Client: The target is a muconolactone isomerase domain-containing protein from Actinomycetota.

Target sequence: MKFLVIDRGGSIELSPTEGESLFMQTRDWVRDMMDSGKIEMAYALSGEMASVMIYNVESNEELDDMLQDYPLSNYSVFEVYPLSDALRSFEKAAGVFGMRRQMAA

Starting minibinder: SKEKLRELLEEAFEAIVAAVIKEDREELREAVEEAVEELEEEADDEEMKALVEALKAFYEIVKESDPNDNFEPIKYLAIQILAALAEAIKDRSS

Structure prediction before any mutation:
Amino acid sequence: MKFLVIDRGGSIELSPTEGESLFMQTRDWVRDMMDSGKIEMAYALSGEMASVMIYNVESNEELDDMLQDYPLSNYSVFEVYPLSDALRSFEKAAGVFGMRRQMAA
Amino acid sequence: SKEKLRELLEEAFEAIVAAVIKEDREELREAVEEAVEELEEEADDEEMKALVEALKAFYEIVKESDPNDNFEPIKYLAIQILAALAEAIKDRSS
Repeated sequence: MKFLVIDRGGSIELSPTEGESLFMQTRDWVRDMMDSGKIEMAYALSGEMASVMIYNVESNEELDDMLQDYPLSNYSVFEVYPLSDALRSFEKAAGVFGMRRQMAA
Repeated sequence: SKEKLRELLEEAFEAIVAAVIKEDREELREAVEEAVEELEEEADDEEMKALVEALKAFYEIVKESDPNDNFEPIKYLAIQILAALAEAIKDRSS
């Protein structure tokens, strides 16, 4: 089961000292999750104080556990999006323009 | 080249993510338009051609959308596009 998770800074601010430690812990945690295959991709948006990660988990409970274990979790607002086949989803959404499907052959 | 294609995919991903996070419909339309233009020239396999067709379909949805309507349906579709871009980047990162 795959999920795209947007992590944005919440209303709680980090001191410089607490921030440095938590960002280092987060880097190490994300690396470990990528090594295990539980996170497939992680992007940090330096200008936006936000990150996007794709989780590959076996259950909703596993995702919930991972988001709670995420070191920045107390300073984060998460948006969670279940992932589907994007090509199929767009073919359905573009039903008004259905003639575009013949290009796939 | 394979490296150029991977770089274009990463650029598209970053631009679209930035627009989605800002919920900026105009920025999203511009990011998707740029992605279609650059990736179409370099698309040489079935996966990439399918991705370009998905980007074109999404571009039309964003372009034809009413700017007074809720952004959430557009955002949801953009998330699926980001997932497809990420898969294409992953396939070209080994």

Consultant: None of these binders has been made or tested, so every structure and binding effect here is a prediction.

Client: What does A84L do, in the binder's fourth helix?

Consultant: Predicted binding is unchanged. The alanine only grazes target A86, while leucine rests against both A86 and L87. The added hydrophobic contact brings no clear gain, so the starting design remains the template, our best design so far.

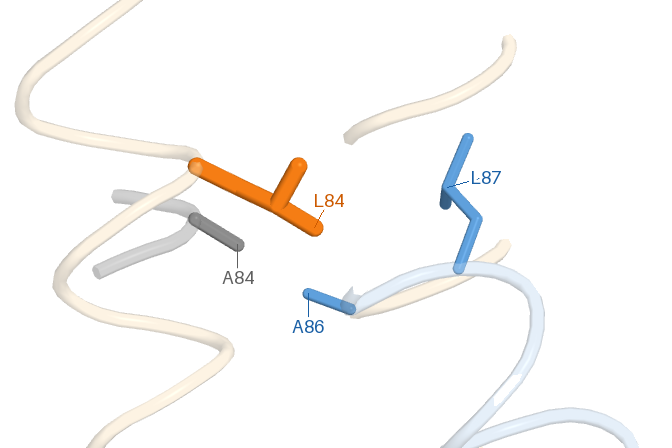
A84L beside target A86 and L87, with the old side chain gray, the new one orange and target residues blue. These views use one predicted model apiece and draw its polar contacts as dashes; some don't hold up in repeat predictions, and the text doesn't count them.

Client: And A54Y, in the third helix?

Consultant: This leaves predicted binding about the same. Alanine already touches target F90, and the much larger tyrosine finds no further partner. The template stays.

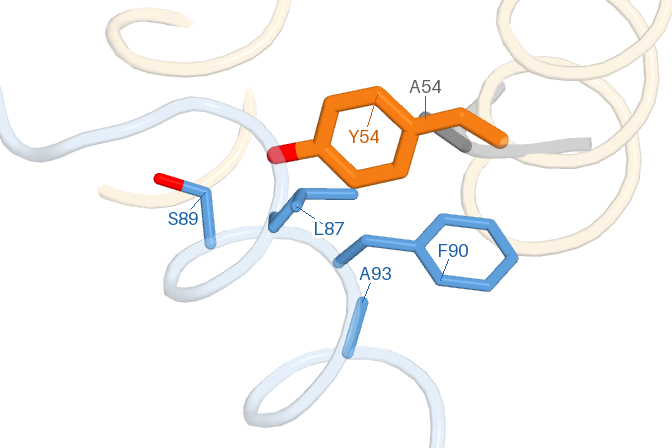
A54Y with target L87, S89, F90 and A93.

Client: What about I21Y/A83L?

Consultant: Predicted binding is sharply reduced, and the binder has no reliable placement. In the template, I21 of the first helix lies against target I6 and L45, its backbone hydrogen-bonded to R8, while binder A83 meets target L83. Both edits add bulk at existing contacts, so crowding is plausible, though either could be responsible.

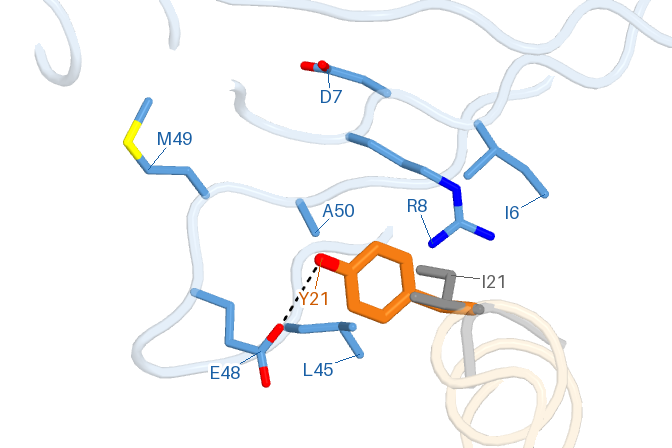
I21Y with target I6, R8, L45 and A50.

Client: How does E14K/I81L fare?

Consultant: There is no real change in predicted binding. Lysine leans on target Y43 as glutamate did, suggesting that charge matters little to this contact. Leucine likewise takes over isoleucine's contact with target F90. Neither is kept.

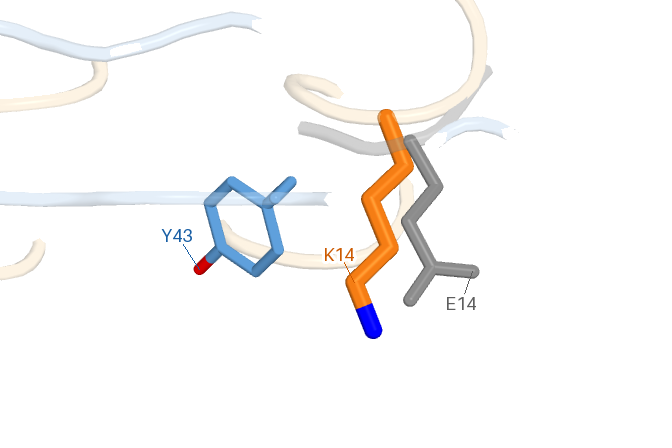
E14K beside target Y43.

Client: What happens with V17M/E87W?

Consultant: Predicted binding holds level. Methionine keeps valine's contacts with target L45 and V52 and adds Y43. Tryptophan gives up a salt bridge to target K2, instead lying against K2, L83 and A86 and hydrogen-bonding to E40. Binder F13 also loses target M41. Gains and losses may cancel, and the template stands.

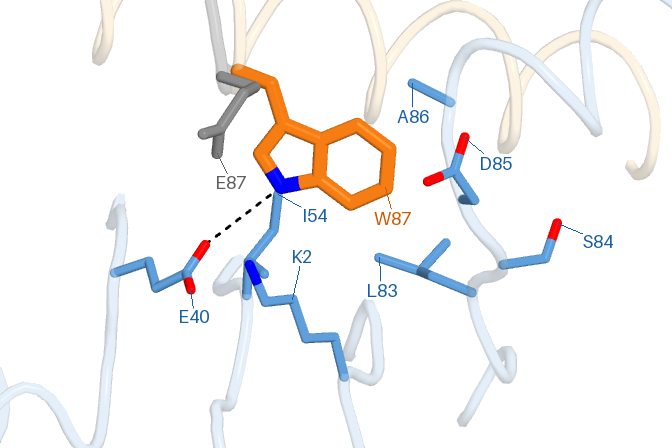
E87W with target K2, E40, L83 and A86.

Client: And E14F/L77A?

Consultant: Again, predicted binding is unchanged. Position 14 moves its contact from target Y43 to L45, while shortening L77 removes its hold on target F90 and A93. Either both edits matter little or one offsets the other, and neither is carried forward.

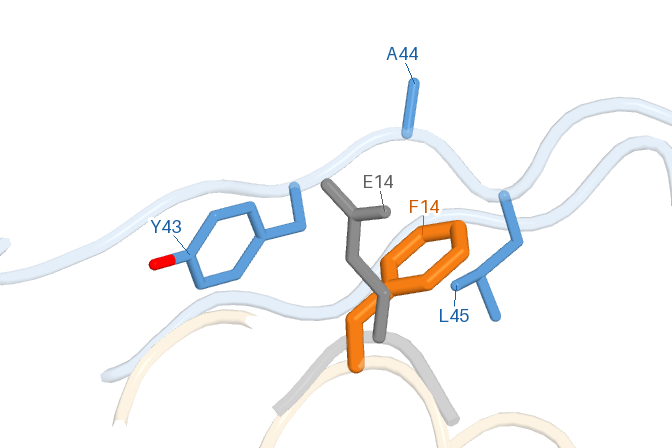
E14F with target Y43, A44 and L45.

Client: What does A50V/I61Y do in the third helix?

Consultant: The candidate matches the template in predicted binding. Valine, like alanine, only brushes target L87. I61 skims target F90, A93 and A94, and tyrosine merely skims F97 instead. The larger side chains form no firm contact, so the template stays.

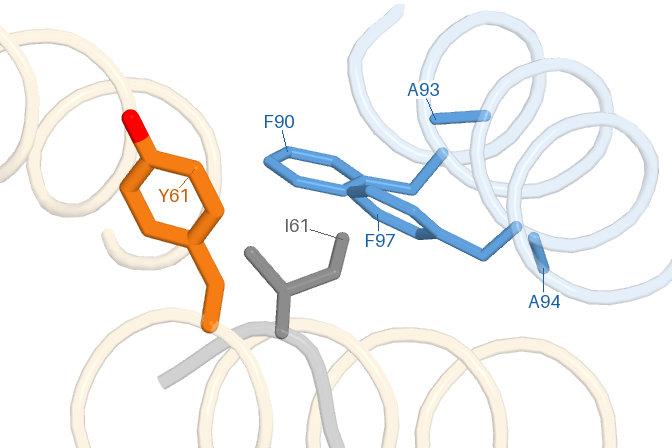
I61Y with target F90, A93, A94 and F97.

Client: What about K75G, in the fourth helix?

Consultant: Predicted binding is reduced. The lysine forms a salt bridge with target E79, despite sitting near the positive R8, and glycine makes no lasting contact. Losing the bridge probably costs more than relieving the repulsion gains, and glycine may also loosen the helix.

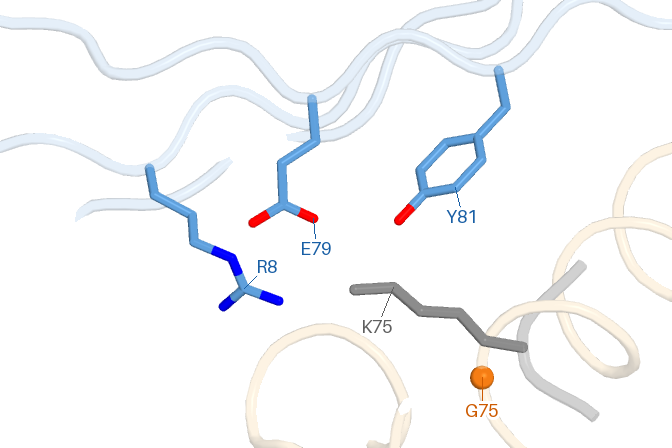
K75G with target R8, E79 and Y81.

Client: How about K22R/F58L?

Consultant: Predicted binding is improved, making this the new template. K22 hardly reaches target E48, whereas arginine forms a salt bridge with it and lies along L45. Leucine at 58 has less contact with target F90 than phenylalanine had. Elsewhere, binder E23 pairs with target R8, V17 gains Y43, and I21 trades I6 for V52. The new salt bridges are a plausible cause, but the two edits cannot be separated.

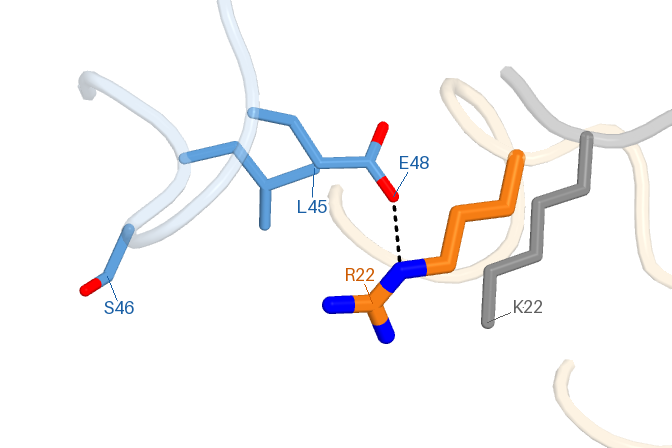
K22R with target L45, S46 and E48.

Client: From there, what does E14A/R22L do?

Consultant: The pair reduces predicted binding. Alanine loses the contact with target Y43, and leucine holds neither L45 nor E48. That fits a useful role for arginine's reach and charge, although the loss at 14 may contribute. Both edits are dropped.

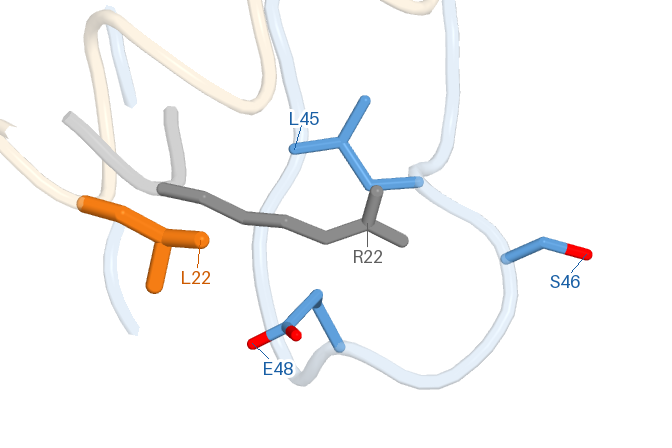
R22L with target L45, S46 and E48.

Client: And F13N/K75I?

Consultant: Predicted binding is greatly reduced. F13, in the first helix, rests on target M41, while asparagine contacts and hydrogen-bonds to Y43 instead. Binder I89 loses M41 too. Isoleucine at 75 gives up the salt bridge to target E79 and a hydrogen bond to Y81. Uncovering the hydrophobic M41 and removing the lysine may both hurt.

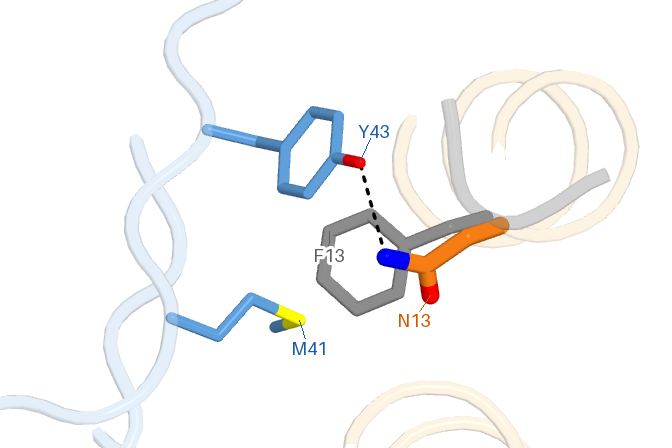
F13N with target M41 and Y43.

Client: What comes of I81M/A84L?

Consultant: This candidate improves predicted binding and becomes the template. Methionine keeps the contact with target F90, and L84 goes from alanine's light touch on A86 to covering target A86, L87 and F90. A84L alone made no difference in the starting design, so the benefit may come from methionine, from the pair fitting around F90 together, or from the changed template.

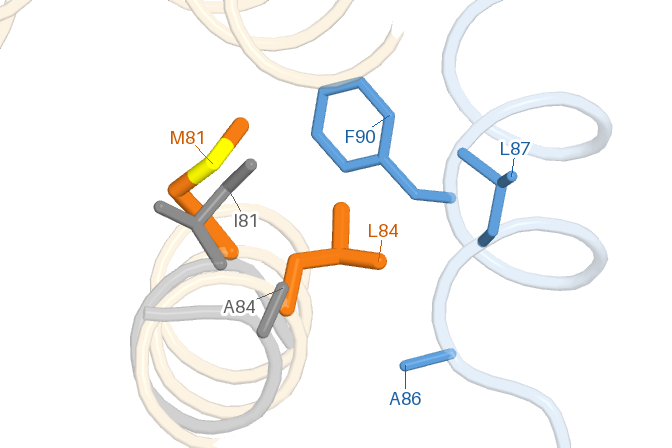
I81M/A84L with target A86, L87 and F90.

Client: What about I61L?

Consultant: With this edit, predicted binding is reduced. In the current template, I61 sits against target A94 and F97, and leucine keeps only F97. Binder Q80 also loses target F90, though it gains other contacts. The side chains are the same size, so isoleucine's branching seems to fit better here, and it stays.

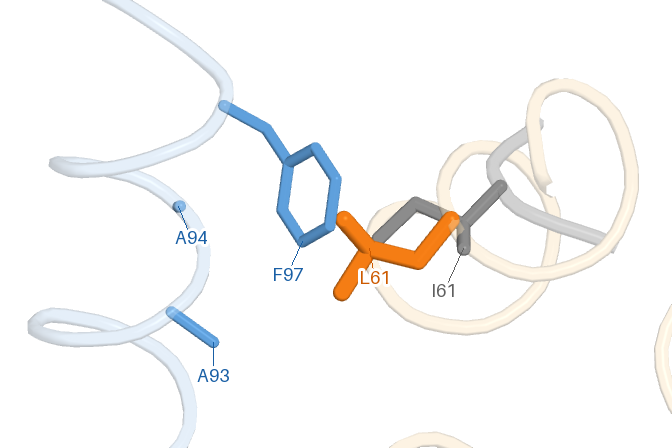
I61L with target A93, A94 and F97.

Client: And V17A, in the first helix?

Consultant: Predicted binding is improved, and the edit joins the template. Valine touches target Y43 and V52, while alanine keeps just Y43, and binder K75 regains a hydrogen bond to target Y81. The helix may settle more comfortably, but the contacts do not clearly explain the gain, and the larger methionine was tolerated in an earlier pair.

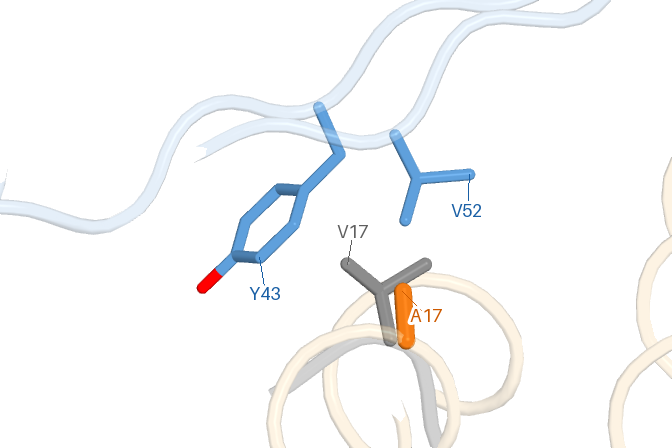
V17A with target Y43 and V52.

Client: How does I79F fare?

Consultant: It greatly reduces predicted binding, leaving no dependable model of the complex. Isoleucine, on the fourth helix, nestles against L4 and Y81 of the target's strands. Phenylalanine is hydrophobic too, but its rigid ring is probably too bulky for that space.

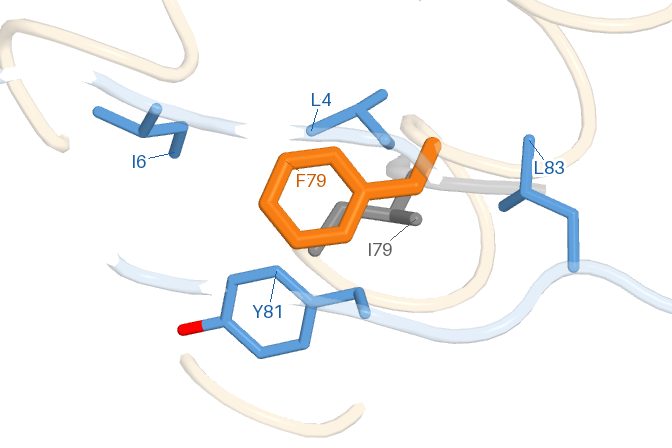
I79F with target L4, I6, Y81 and L83.

Client: What does E53R/Q80S do?

Consultant: Predicted binding is reduced, so the template stands. Neither residue at 53 makes a steady target contact, and serine touches target S89 and F90 as glutamine did. Farther away, binder F13 loses target Y43 and binder A86 loses target M41. That hints at a shifted fit, but the local contacts offer no explanation.

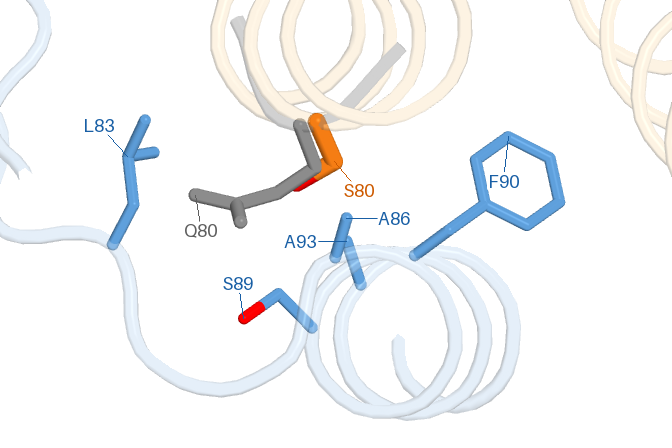
Q80S with target A86, S89, F90 and A93.

Client: And E23D/E72M?

Consultant: Here too, predicted binding is reduced. Aspartate, in a binder loop, keeps the salt bridge to target R8 and stays near the negative E79. Methionine reaches target Y81, where glutamate had no steady contact, but binder K75 loses its hydrogen bond to Y81. That exchange may be unfavorable, though the shorter acid could also matter. Neither edit is kept.

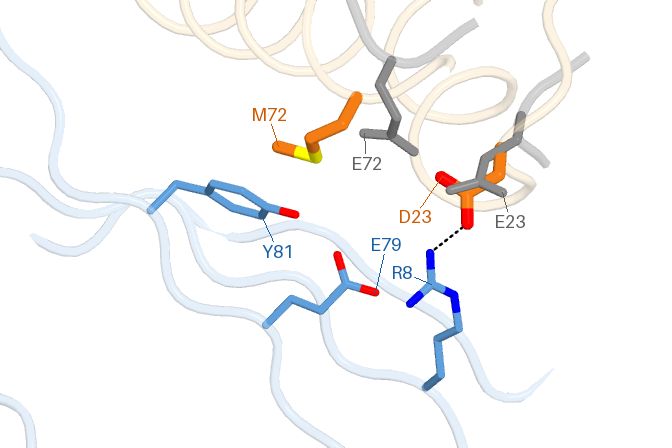
E23D/E72M with target R8, E79 and Y81.

Client: What about L82E/L84F?

Consultant: Predicted binding is severely reduced, with no trustworthy binding position. In the template, L82 contacts target L4, and L84 fits against target A86, L87 and F90. Glutamate would put a charge against a hydrophobic residue, and phenylalanine could crowd the target's helix. Either might account for the loss.

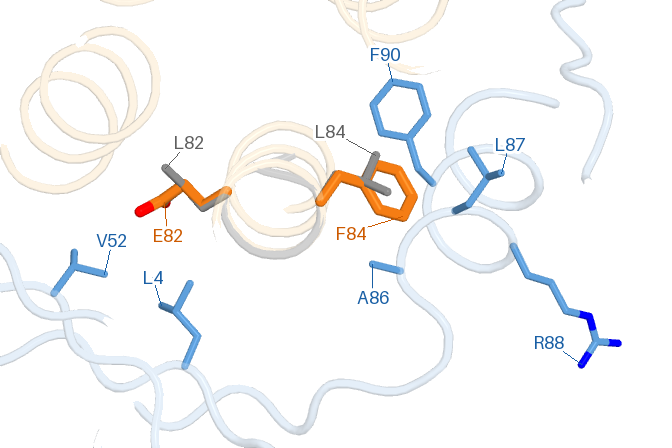
L82E/L84F laid onto the template's pose, with target L4, V52, A86, L87 and F90.

Client: Which design is best overall?

Consultant: The one carrying V17A/K22R/F58L/I81M/A84L. Its predicted binding is greatly improved over the start, and its interface is modelled with confidence.

Final sequence: SKEKLRELLEEAFEAIAAAVIREDREELREAVEEAVEELEEEADDEEMKALVEALKALYEIVKESDPNDNFEPIKYLAIQMLALLAEAIKDRSS

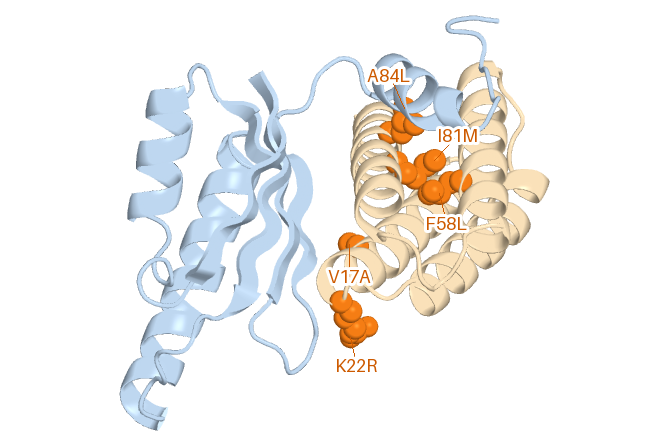
The final complex, with the target pale blue, the binder pale orange and side chains that differ from the start as orange spheres.

Client: What does this target want from a binder?

Consultant: The predictions favor closely fitted hydrophobic side chains on two surfaces. On the target's strands and neighboring loops, binder F13 covers M41, Y43 and V52, a small A17 meets Y43, and I21 lies against L45 and V52. Aliphatic binder residues I79 and L82 cover target L4, and binder A83 meets target L83. On the target's helix, F90 is surrounded by binder A54, L58, L77, Q80, M81 and L84, while binder I61 reaches A94 and F97.

Around these patches, they favor long, complementary charges: binder K75 with target E79, R22 with E48, and E23 with R8. Binder K90 also pairs with target E40, though no candidate changes it.

They disfavor an aromatic ring at binder position 79, leucine at 61 and removal of the lysine at 75. Paired edits also caution against bulk at 21, 83 or 84, a small polar residue at 13, an acid at 82 and loss of the arginine at 22. Extra bulk often brings no predicted gain, so each side chain is best sized to its space.